The binder studied here, a nanobody, starts out covering a helical patch of a DUF1493 family protein from an unclassified Duganella, along with the adjoining loop and the protein's N-terminus. The patch has a greasy center bordered by charged side chains. Every structure and every statement about binding below comes from computational prediction, with nothing measured.

Target: MKNYIWNELENFVRKEVGVFPAKILKRDTSLEDDLDVTGDDSDIFMEKFFGHFQVNVGDFDIDRYFSGEGGGLLGMLTKAILLKNAGKPNKIPLTLGMLEKAIVLKIWDTKQIESGI

Starting nanobody: QVQLVESGGGLVQAGGSLRLSCAASGFTSIPFNMAWYRQAPGKEREWVAAIIPSDGSTRYADSVKGRFTISRDNAKNTVYLQMNSLKPEDTAVYYCNVADYDSDGDLYFYWGQGTQVTVSA

Backbone model:
């Protein structure tokens, strides 16, 4: 059976992010890098995602996937200093394919969502 | 050819138990997710329980927690739903569902034909 979960996910993403109709969304499309979901928008997006699709939050860790708050010039300077002195924390791109997996599982299970690629 | 065949449905009095089985065949690898859904007359199909085949972890809808248990026989590619303390509102057609990703990363759902469970007052 053709997977209608992708269609519902795509509609949700276009509505919540405001994606141009002509932009093609793929499973490897990243929320932060490709769709510019950052800062407080990432918190809001993920809260709406879990509620809309009735997905248990599980072991979801927002700091694993998003760079944190974008805070103006002072925030950018703070991040630059941390990168110079302590090294940058590695973040993992959160892709639309990972959101699809969470909907299928009904829970955010980091091991299952990040494996199998 | 992937096939799912459910069995174990029937008529039971409230408070009784039933065990549903889903025999899965035609899979070449371990599926991503295995689940039970149900659909009562005039209602939308709803998720009931799921098991992740790779590690055996399980999840349940709130309406069935503590009464239903999903399990899997790794050797037989069979998924079970043990339903205890059945209530009239559990009356529905129960469907087995398997989610699997192909080598191109596309998601496929496989559904059985369903088995009727009827719980009388």
């Amino acid at each position: 059976m053709k997977n209608y979960i992708w269609n519902e996910l795509e509609n949700f993403v276009r509505k919540e992010v405001g994606v141009f109709p002509a932009k093609i969304l793929k499973r490897d499309t990243s929320l932060e890098d490709d769709l510019d979901v950052t800062g407080d928008d990432s918190d809001i997006f993920m809260e709406k995602f879990f509620g809309h699709f009735q997905v248990n939050v599980g072991d979801f860790d927002i700091d694993r996937y998003f760079s944190g708050e974008g805070g103006g010039l002072l925030g950018m300077l703070t991040k630059a200093i941390l990168l110079k002195n302590a090294g940058k924390p590695n973040k993992i791109p959160l892709t639309l394919g990972m959101l699809e997996k969470a909907i299928v599982l009904k829970i955010w299970d980091t091991k299952q969502i990040e494996s199998g690629i | 050819q992937v096939q799912l065949v459910e069995s174990g449905g029937g008529l039971v009095q409230a408070g009784g138990s039933l065990r549903l089985s889903c025999a899965a065949s035609g899979f070449t690898s371990i599926p991503f997710n295995m689940a039970w859904y149900r659909q009562a007359p005039g209602k939308e199909r709803e998720w009931v329980a799921a098991i992740i085949p790779s590690d055996g972890s399980t999840r349940y809808a709130d309406s069935v927690k503590g009464r239903f248990t999903i399990s899997r026989d790794n050797a037989k590619n069979t998924v079970y739903l043990q339903m205890n303390s059945l209530k009239p509102e559990d009356t529905a057609v129960y469907y087995c569902n398997v989610a699997d990703y192909d080598s191109d990363g596309d998601l496929y759902f496989y559904w059985g034909q369903g088995t009727q469970v009827t719980v009388s007052a």

Residues are numbered sequentially along each chain, not by an antibody scheme. Each mutant is built on the parent, the best design so far. Substituted positions always belong to the nanobody.

The first mutant has glutamate in place of Ile30 and alanine in place of Asn33, both in CDR1. Ile30 makes no lasting contact, while Asn33 lies against target Val104 and Leu105. The thing to know about this pair is that it greatly weakens the predicted interaction. No reliable binding arrangement emerges, so there are no new contacts to show which substitution is responsible.

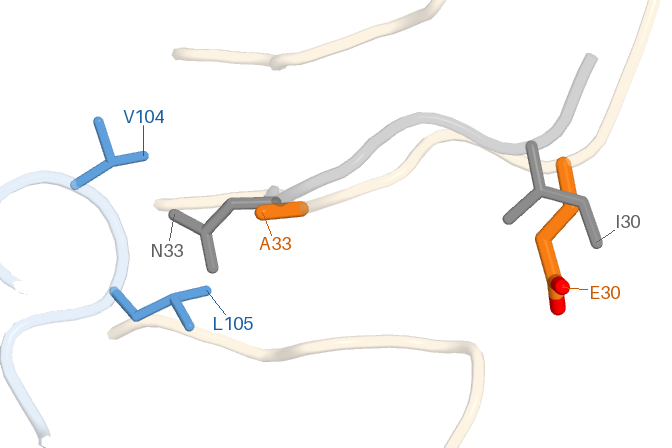
Ala33 and Glu30 overlaid on the parent's pose near target Val104 and Leu105, with old side chains gray, new ones orange and target residues blue. Here and below, any dashes link polar atoms that lie close in one sampled model; the text goes by what most predictions agree on, which may be fewer bonds.

The next has tyrosine in place of Ile52 in CDR2 and threonine in place of Leu107 in CDR3. Ile52 touches target Leu105 and Gln112, and Leu107 touches target Glu100. Next to the parent, this mutant is predicted to bind far worse. Its placement is uncertain. Tyrosine may crowd the site, or the small, polar threonine may cover too little.

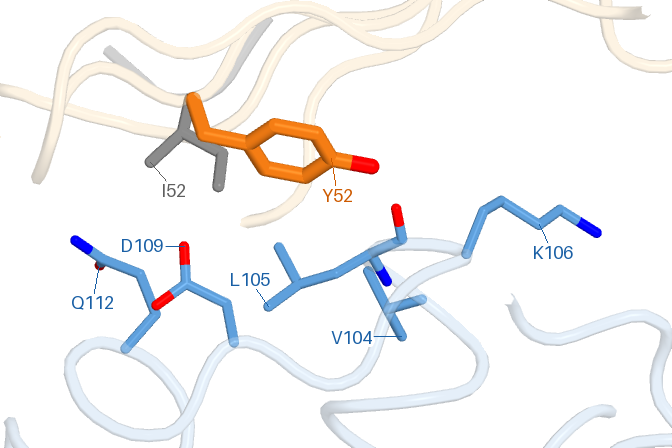
Tyr52 overlaid on the parent's pose near target Leu105, Lys106 and Gln112.

Arginine in place of Asp55 comes with phenylalanine in place of Leu107. Asp55, in CDR2, sits near the like charge of target Asp109, and Leu107 meets target Glu100. As a result of these substitutions, predicted affinity falls sharply. The model finds no convincing complex, so any benefit of removing the repulsion goes unseen.

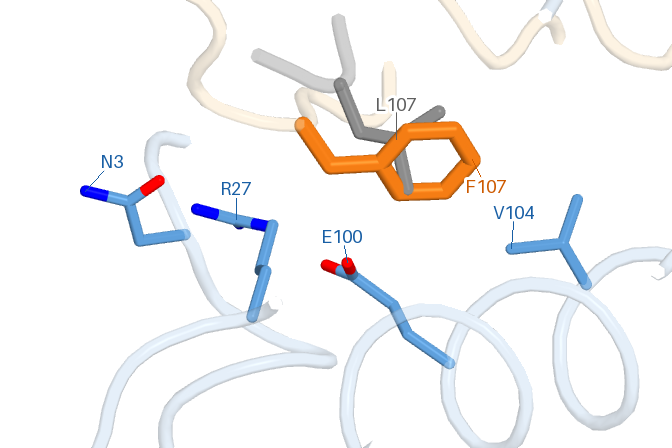
Phe107 with target Asn3, Arg27, Glu100 and Val104.

Alanine in place of Asn33 returns, now with glutamate in place of Phe109 in CDR3. Asn33 contacts target Val104 and Leu105. Phe109 rests on target Ile5 and Val104 and shares a backbone hydrogen bond with target Met1. The combination is favorable for predicted binding and becomes the parent. Glu109 lies along target Lys2 through Ile5 and hydrogen-bonds to the backbone of Tyr4, Ile5 and Trp6. A carboxylate suits the exposed amide groups where a helix begins, which may explain the gain, though neither substitution is tested alone. Ala33 only grazes target Val104, and the nanobody loses its hydrogen bonds to target Gln112 and Glu100.

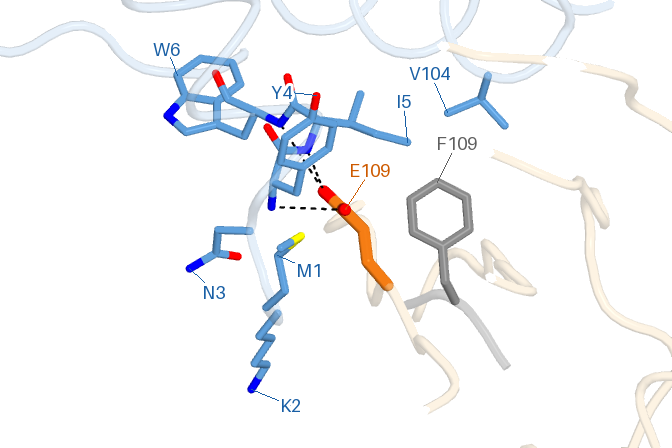
Glu109 with target Met1 through Trp6 and Val104.

Two CDR3 substitutions follow, aspartate in place of Tyr101 and proline in place of Gly105. Tyr101 leans on target Lys101, and Gly105 brushes target Arg27. The thing to know about them is that they severely weaken the modelled interaction. Asp101 finds no lasting partner, and Pro105 still only brushes the arginine. The nanobody shifts, reaching target Gln54 but pulling its Phe32 off target Lys101 and Leu105. Losing the ring or stiffening the loop could be the cause.

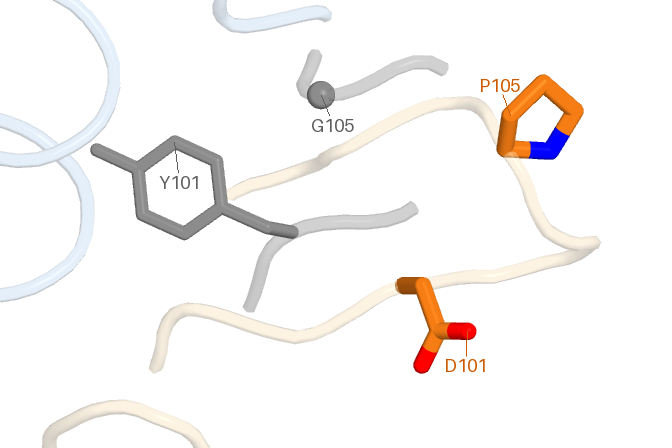
Asp101 and Pro105, with the parent overlaid on the mutant's pose and no target residue close enough to draw.

Another mutant has leucine in place of Phe32 and aspartate in place of Glu109. Phe32, in CDR1, covers target Lys101, Val104 and Leu105, while Glu109 bonds to the target's N-terminal backbone. Compared with the parent, it is expected to bind far worse. No dependable complex forms in the model. Both replacements are smaller, so perhaps aspartate cannot reach the backbone or leucine leaves a gap.

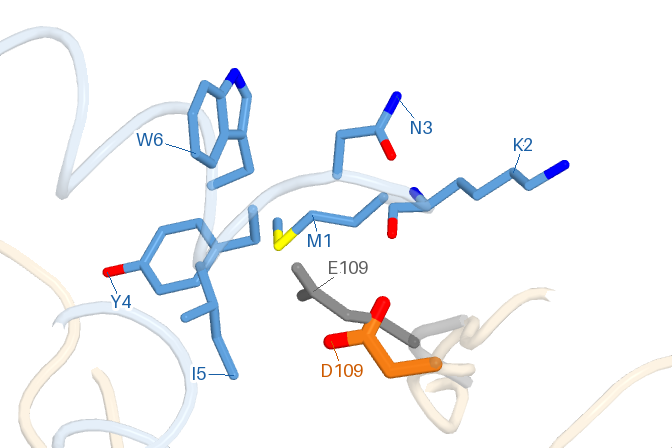
Asp109 overlaid on the parent's pose beside target Met1 through Trp6.

Next come isoleucine in place of Leu107 and phenylalanine in place of Glu109. Leu107 now contacts target Ile5, Glu100 and Val104, close to the backbone bonds made by Glu109. With these substitutions, computed affinity drops steeply. The binding arrangement is unresolved. Phenylalanine's side chain cannot replace the carboxylate's hydrogen bonds, although isoleucine may share the blame.

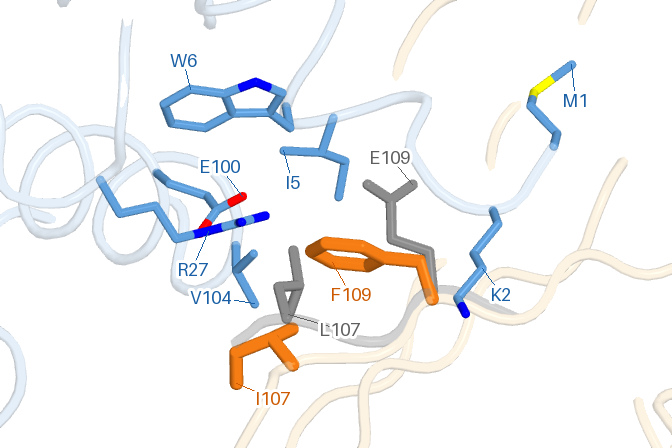
Phe109 and Ile107 overlaid on the parent's pose near target Ile5, Trp6, Glu100 and Val104.

Glycine in place of Asn97 is paired with tryptophan in place of Tyr101, both in CDR3. Asn97 skims target Ile5, and Tyr101 meets target Lys101. The pair is highly unfavorable for predicted binding. The model cannot place this mutant with confidence. Glycine might loosen the base of the loop, or the larger ring might not fit.

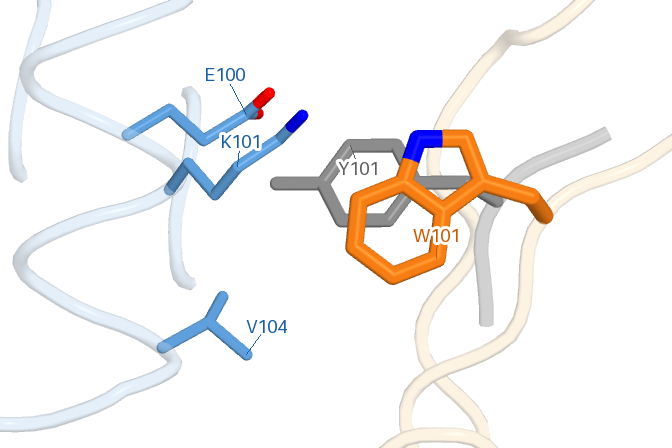
Trp101 overlaid on the parent's pose near target Glu100, Lys101 and Val104.

The following mutant has arginine in place of Ser54 and aspartate in place of Leu107. Ser54, in CDR2, lightly touches target Gln112, and Leu107 sits against target Ile5, Glu100 and Val104. What matters about these substitutions is that they greatly weaken the predicted interaction. No trustworthy structure results. Aspartate would put a negative charge beside two greasy side chains and a glutamate, a plausible cause, though arginine's share is unknown.

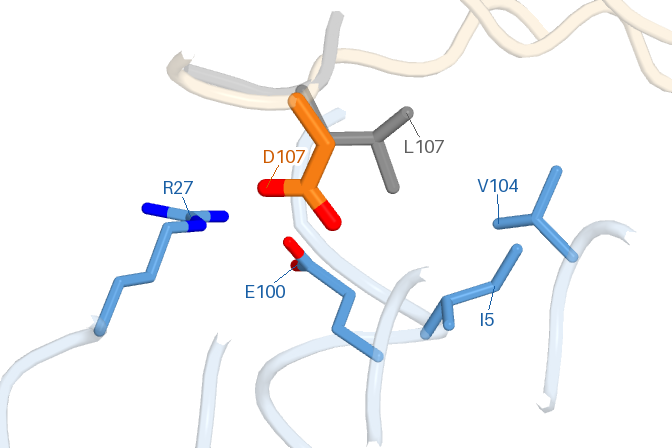
Asp107 overlaid on the parent's pose near target Ile5, Glu100 and Val104.

Leucine in place of Gly105 accompanies isoleucine in place of Leu107. Gly105 grazes target Arg27, and Leu107 occupies the patch around target Val104. Beside the parent, this mutant binds far worse in the prediction. Its position on the target is undetermined. The loop may need glycine's flexibility, or may tolerate isoleucine's branching near the backbone poorly.

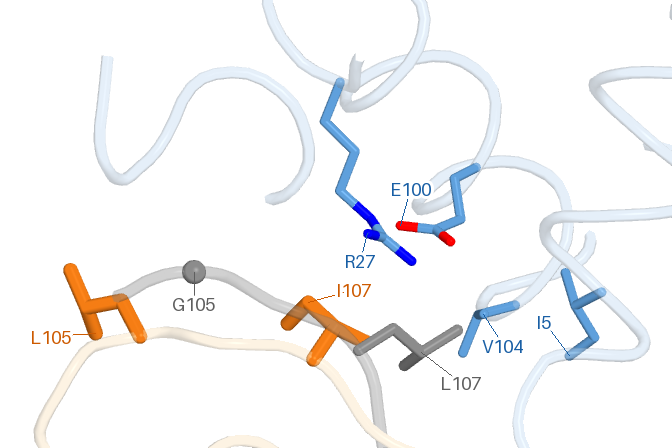
Ile107 and Leu105 overlaid on the parent's pose near target Ile5, Arg27, Glu100 and Val104.

Then come aspartate in place of Ser103 and tryptophan in place of Leu107, both in CDR3. Ser103 has no lasting contact, while Leu107 touches target Ile5, Glu100 and Val104. As a result, predicted affinity increases, and this mutant becomes the parent. Trp107 keeps all three partners and adds a backbone-to-backbone hydrogen bond with target Ile5, while Asp103 stays unengaged. The nanobody shifts: its Ala35 reaches target Lys106, and framework residues Tyr37 and Arg45 hydrogen-bond to target Gln54. Some contacts go, including that of Tyr101 with target Lys101. The broad indole probably fills the patch better, but Asp103 could help shape the loop.

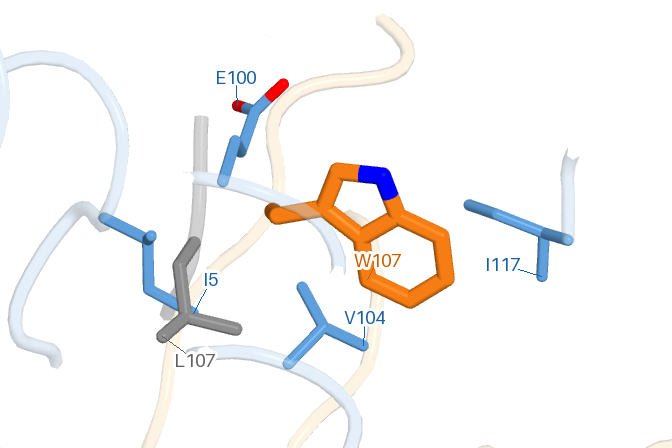
Trp107 with target Ile5, Glu100, Val104 and Ile117, the previous parent overlaid on the new pose.

The next mutant has tyrosine in place of both Ala33 and Trp107. Ala33 skims target Val104 and Leu105, and Trp107 holds target Ile5, Glu100 and Val104. The double substitution is strongly unfavorable for modelled binding. No credible complex appears. Tyrosine may be too bulky at position 33, or a poor stand-in for indole at 107.

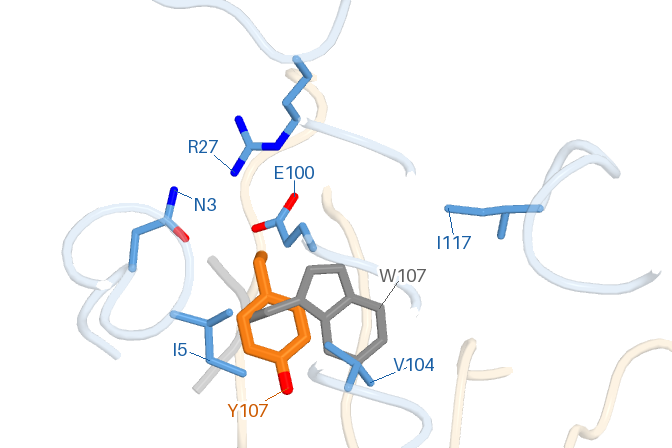
Tyr107 with target Ile5, Arg27, Glu100 and Val104.

Serine in place of Asp100 is combined with leucine in place of Trp107. Asp100, in CDR3, has no steady partner, whereas Trp107 both contacts and hydrogen-bonds to target Ile5. The point to note is that the pair greatly weakens the computed interaction. Ser100 is also unengaged, and Leu107 retains only target Glu100. The nanobody moves, losing the Ala35 contact with target Lys106 and the hydrogen bonds to target Gln54. Tryptophan may anchor that orientation, though Asp100 could support the loop from within.

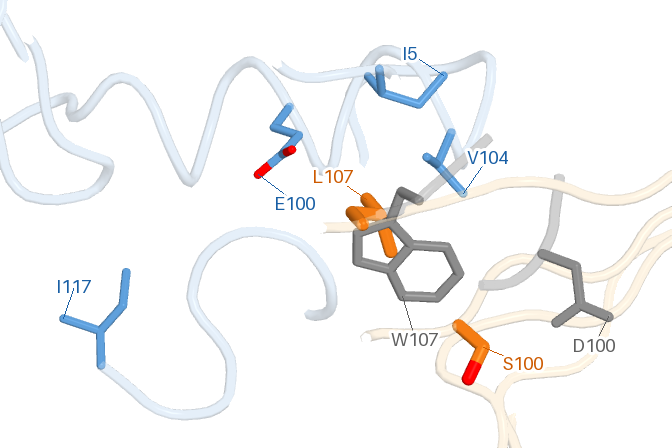
Leu107 and Ser100 with target Ile5, Glu100, Val104 and Ile117.

Leucine in place of Phe32 now comes with aspartate in place of Ser54. Phe32 rests on target Val104, and Ser54 hydrogen-bonds to target Gln112 in this parent. Next to the parent, the mutant is predicted to bind much worse. It has no reliable placement. Both mutants carrying Leu32 fare badly, suggesting that the ring matters, but each has a second substitution.

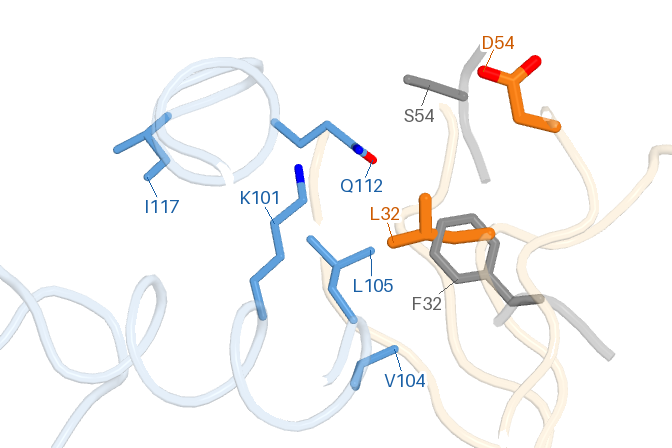
Leu32 and Asp54 with target Lys101, Val104, Leu105 and Gln112.

Asparagine in place of Val98 is joined by histidine in place of Tyr108, both in CDR3. Val98 just reaches target Lys106, and Tyr108 lies against target Lys2 and Tyr4. Following these substitutions, expected affinity decreases sharply. The model settles on no clear arrangement. Histidine may cover the target's N-terminus less well, or asparagine may disturb the loop's base.

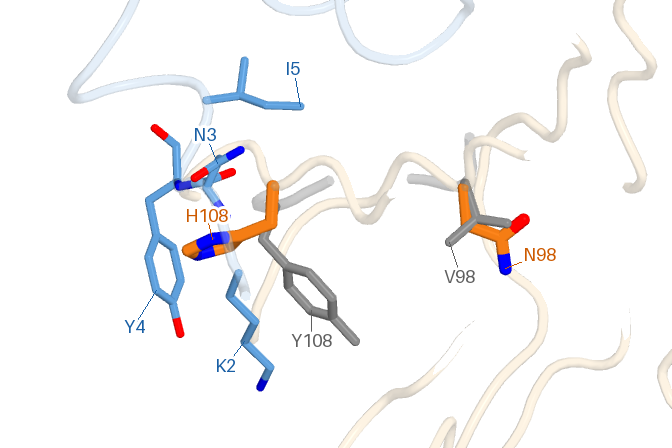
His108 and Asn98 overlaid on the parent's pose near target Lys2 through Ile5.

Another mutant has histidine in place of Ser54 and leucine in place of Tyr110. Ser54 hydrogen-bonds to target Gln112, and Tyr110, in CDR3, contacts target Met1 and Lys2. The pair is favorable for predicted binding and is carried into the new parent. His54 rests against target Gln112 without the hydrogen bond, and Leu110 keeps both of tyrosine's partners. Leucine may suit the greasy methionine, but such similar contacts do not explain the gain.

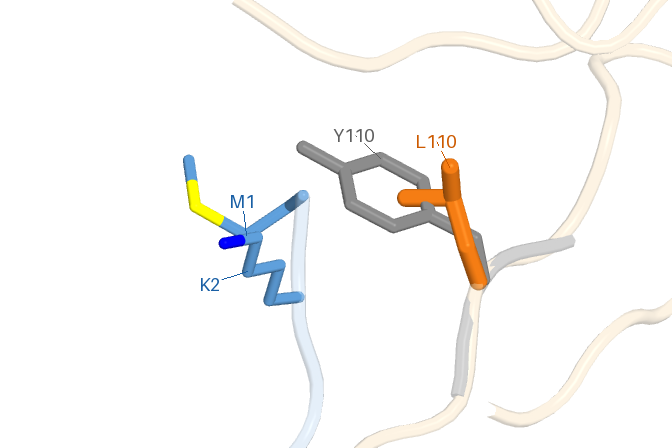
Leu110 with target Met1 and Lys2.

Serine in place of His54 and leucine in place of Trp107 restore two starting residues. His54 touches target Gln112, and Trp107 holds target Ile5, Glu100 and Val104. The thing to know about this reversal is that it weakens the predicted interaction. Ser54 only grazes its partner, and Leu107 keeps all three contacts but lacks the backbone hydrogen bond. The nanobody shifts, regaining Phe32 contacts with target Lys101 and Leu105 while losing those of Ala35 with target Lys106 and Tyr37 with target Gln54. The same losses in both reversions to leucine suggest that tryptophan sets the orientation.

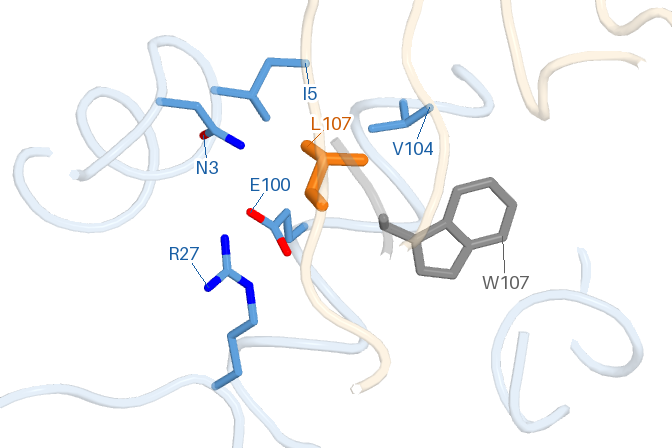
Leu107 with target Ile5, Glu100 and Val104, the parent overlaid on the mutant's pose.

Aspartate in place of Tyr108 is paired with tyrosine in place of Leu110. Tyr108 contacts target Lys2 and Tyr4, and Leu110 contacts target Met1 and Lys2. Against the parent, this mutant is computed to bind far worse. Its placement is unreliable. Earlier parents tolerate Tyr110, so losing the ring at 108 is the likelier cause.

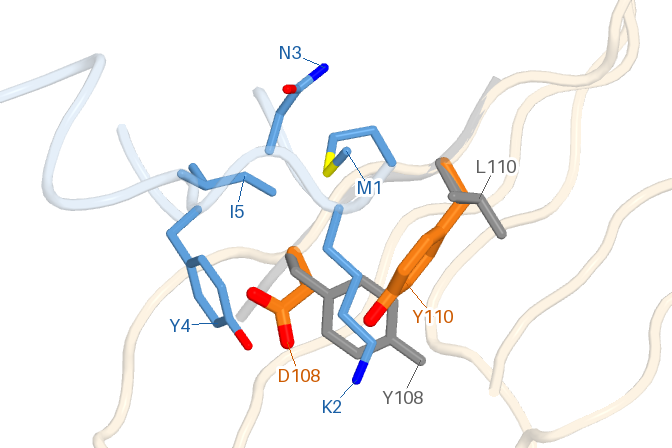
Asp108 and Tyr110 overlaid on the parent's pose beside target Met1 through Ile5.

The best design overall carries Ala33, His54, Asp103, Trp107, Glu109 and Leu110. It is predicted to bind far better than the starting nanobody, with a confidently modelled interface.

Final nanobody: QVQLVESGGGLVQAGGSLRLSCAASGFTSIPFAMAWYRQAPGKEREWVAAIIPHDGSTRYADSVKGRFTISRDNAKNTVYLQMNSLKPEDTAVYYCNVADYDDDGDWYELWGQGTQVTVSA

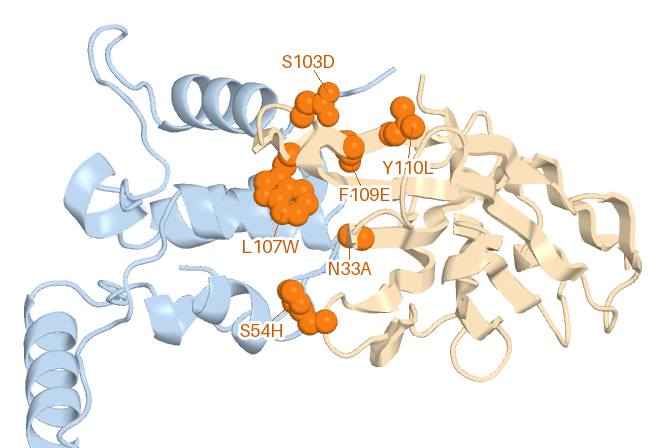
The final complex, target pale blue and nanobody pale orange, with side chains that differ from the start as orange spheres.

For this target, the predictions favor a CDR3 that covers the greasy patch and follows the N-terminal backbone. Tryptophan at 107 spans target Ile5, Glu100 and Val104. Glutamate at 109 ends up with a backbone hydrogen bond to target Asn3 and a salt bridge to target Lys106. Tyrosine at 108 and leucine at 110 cover target Met1, Lys2 and Tyr4. Around this core, the favored design keeps Phe32 and a small residue at 33 against target Val104, and Ile52 and His54 against target Gln112. The nanobody's Tyr37 and Arg45 hydrogen-bond to target Gln54, its Trp47 and Asn97 hold target Lys106, and its Arg59 pairs with target Asp109.

The predictions disfavor smaller or charged residues at 107, aspartate or phenylalanine at 109, loss of the rings at 32 and 108, replacement of Gly105, and bulk at 33. Because every substitution comes paired with another, these preferences are inferences about combinations.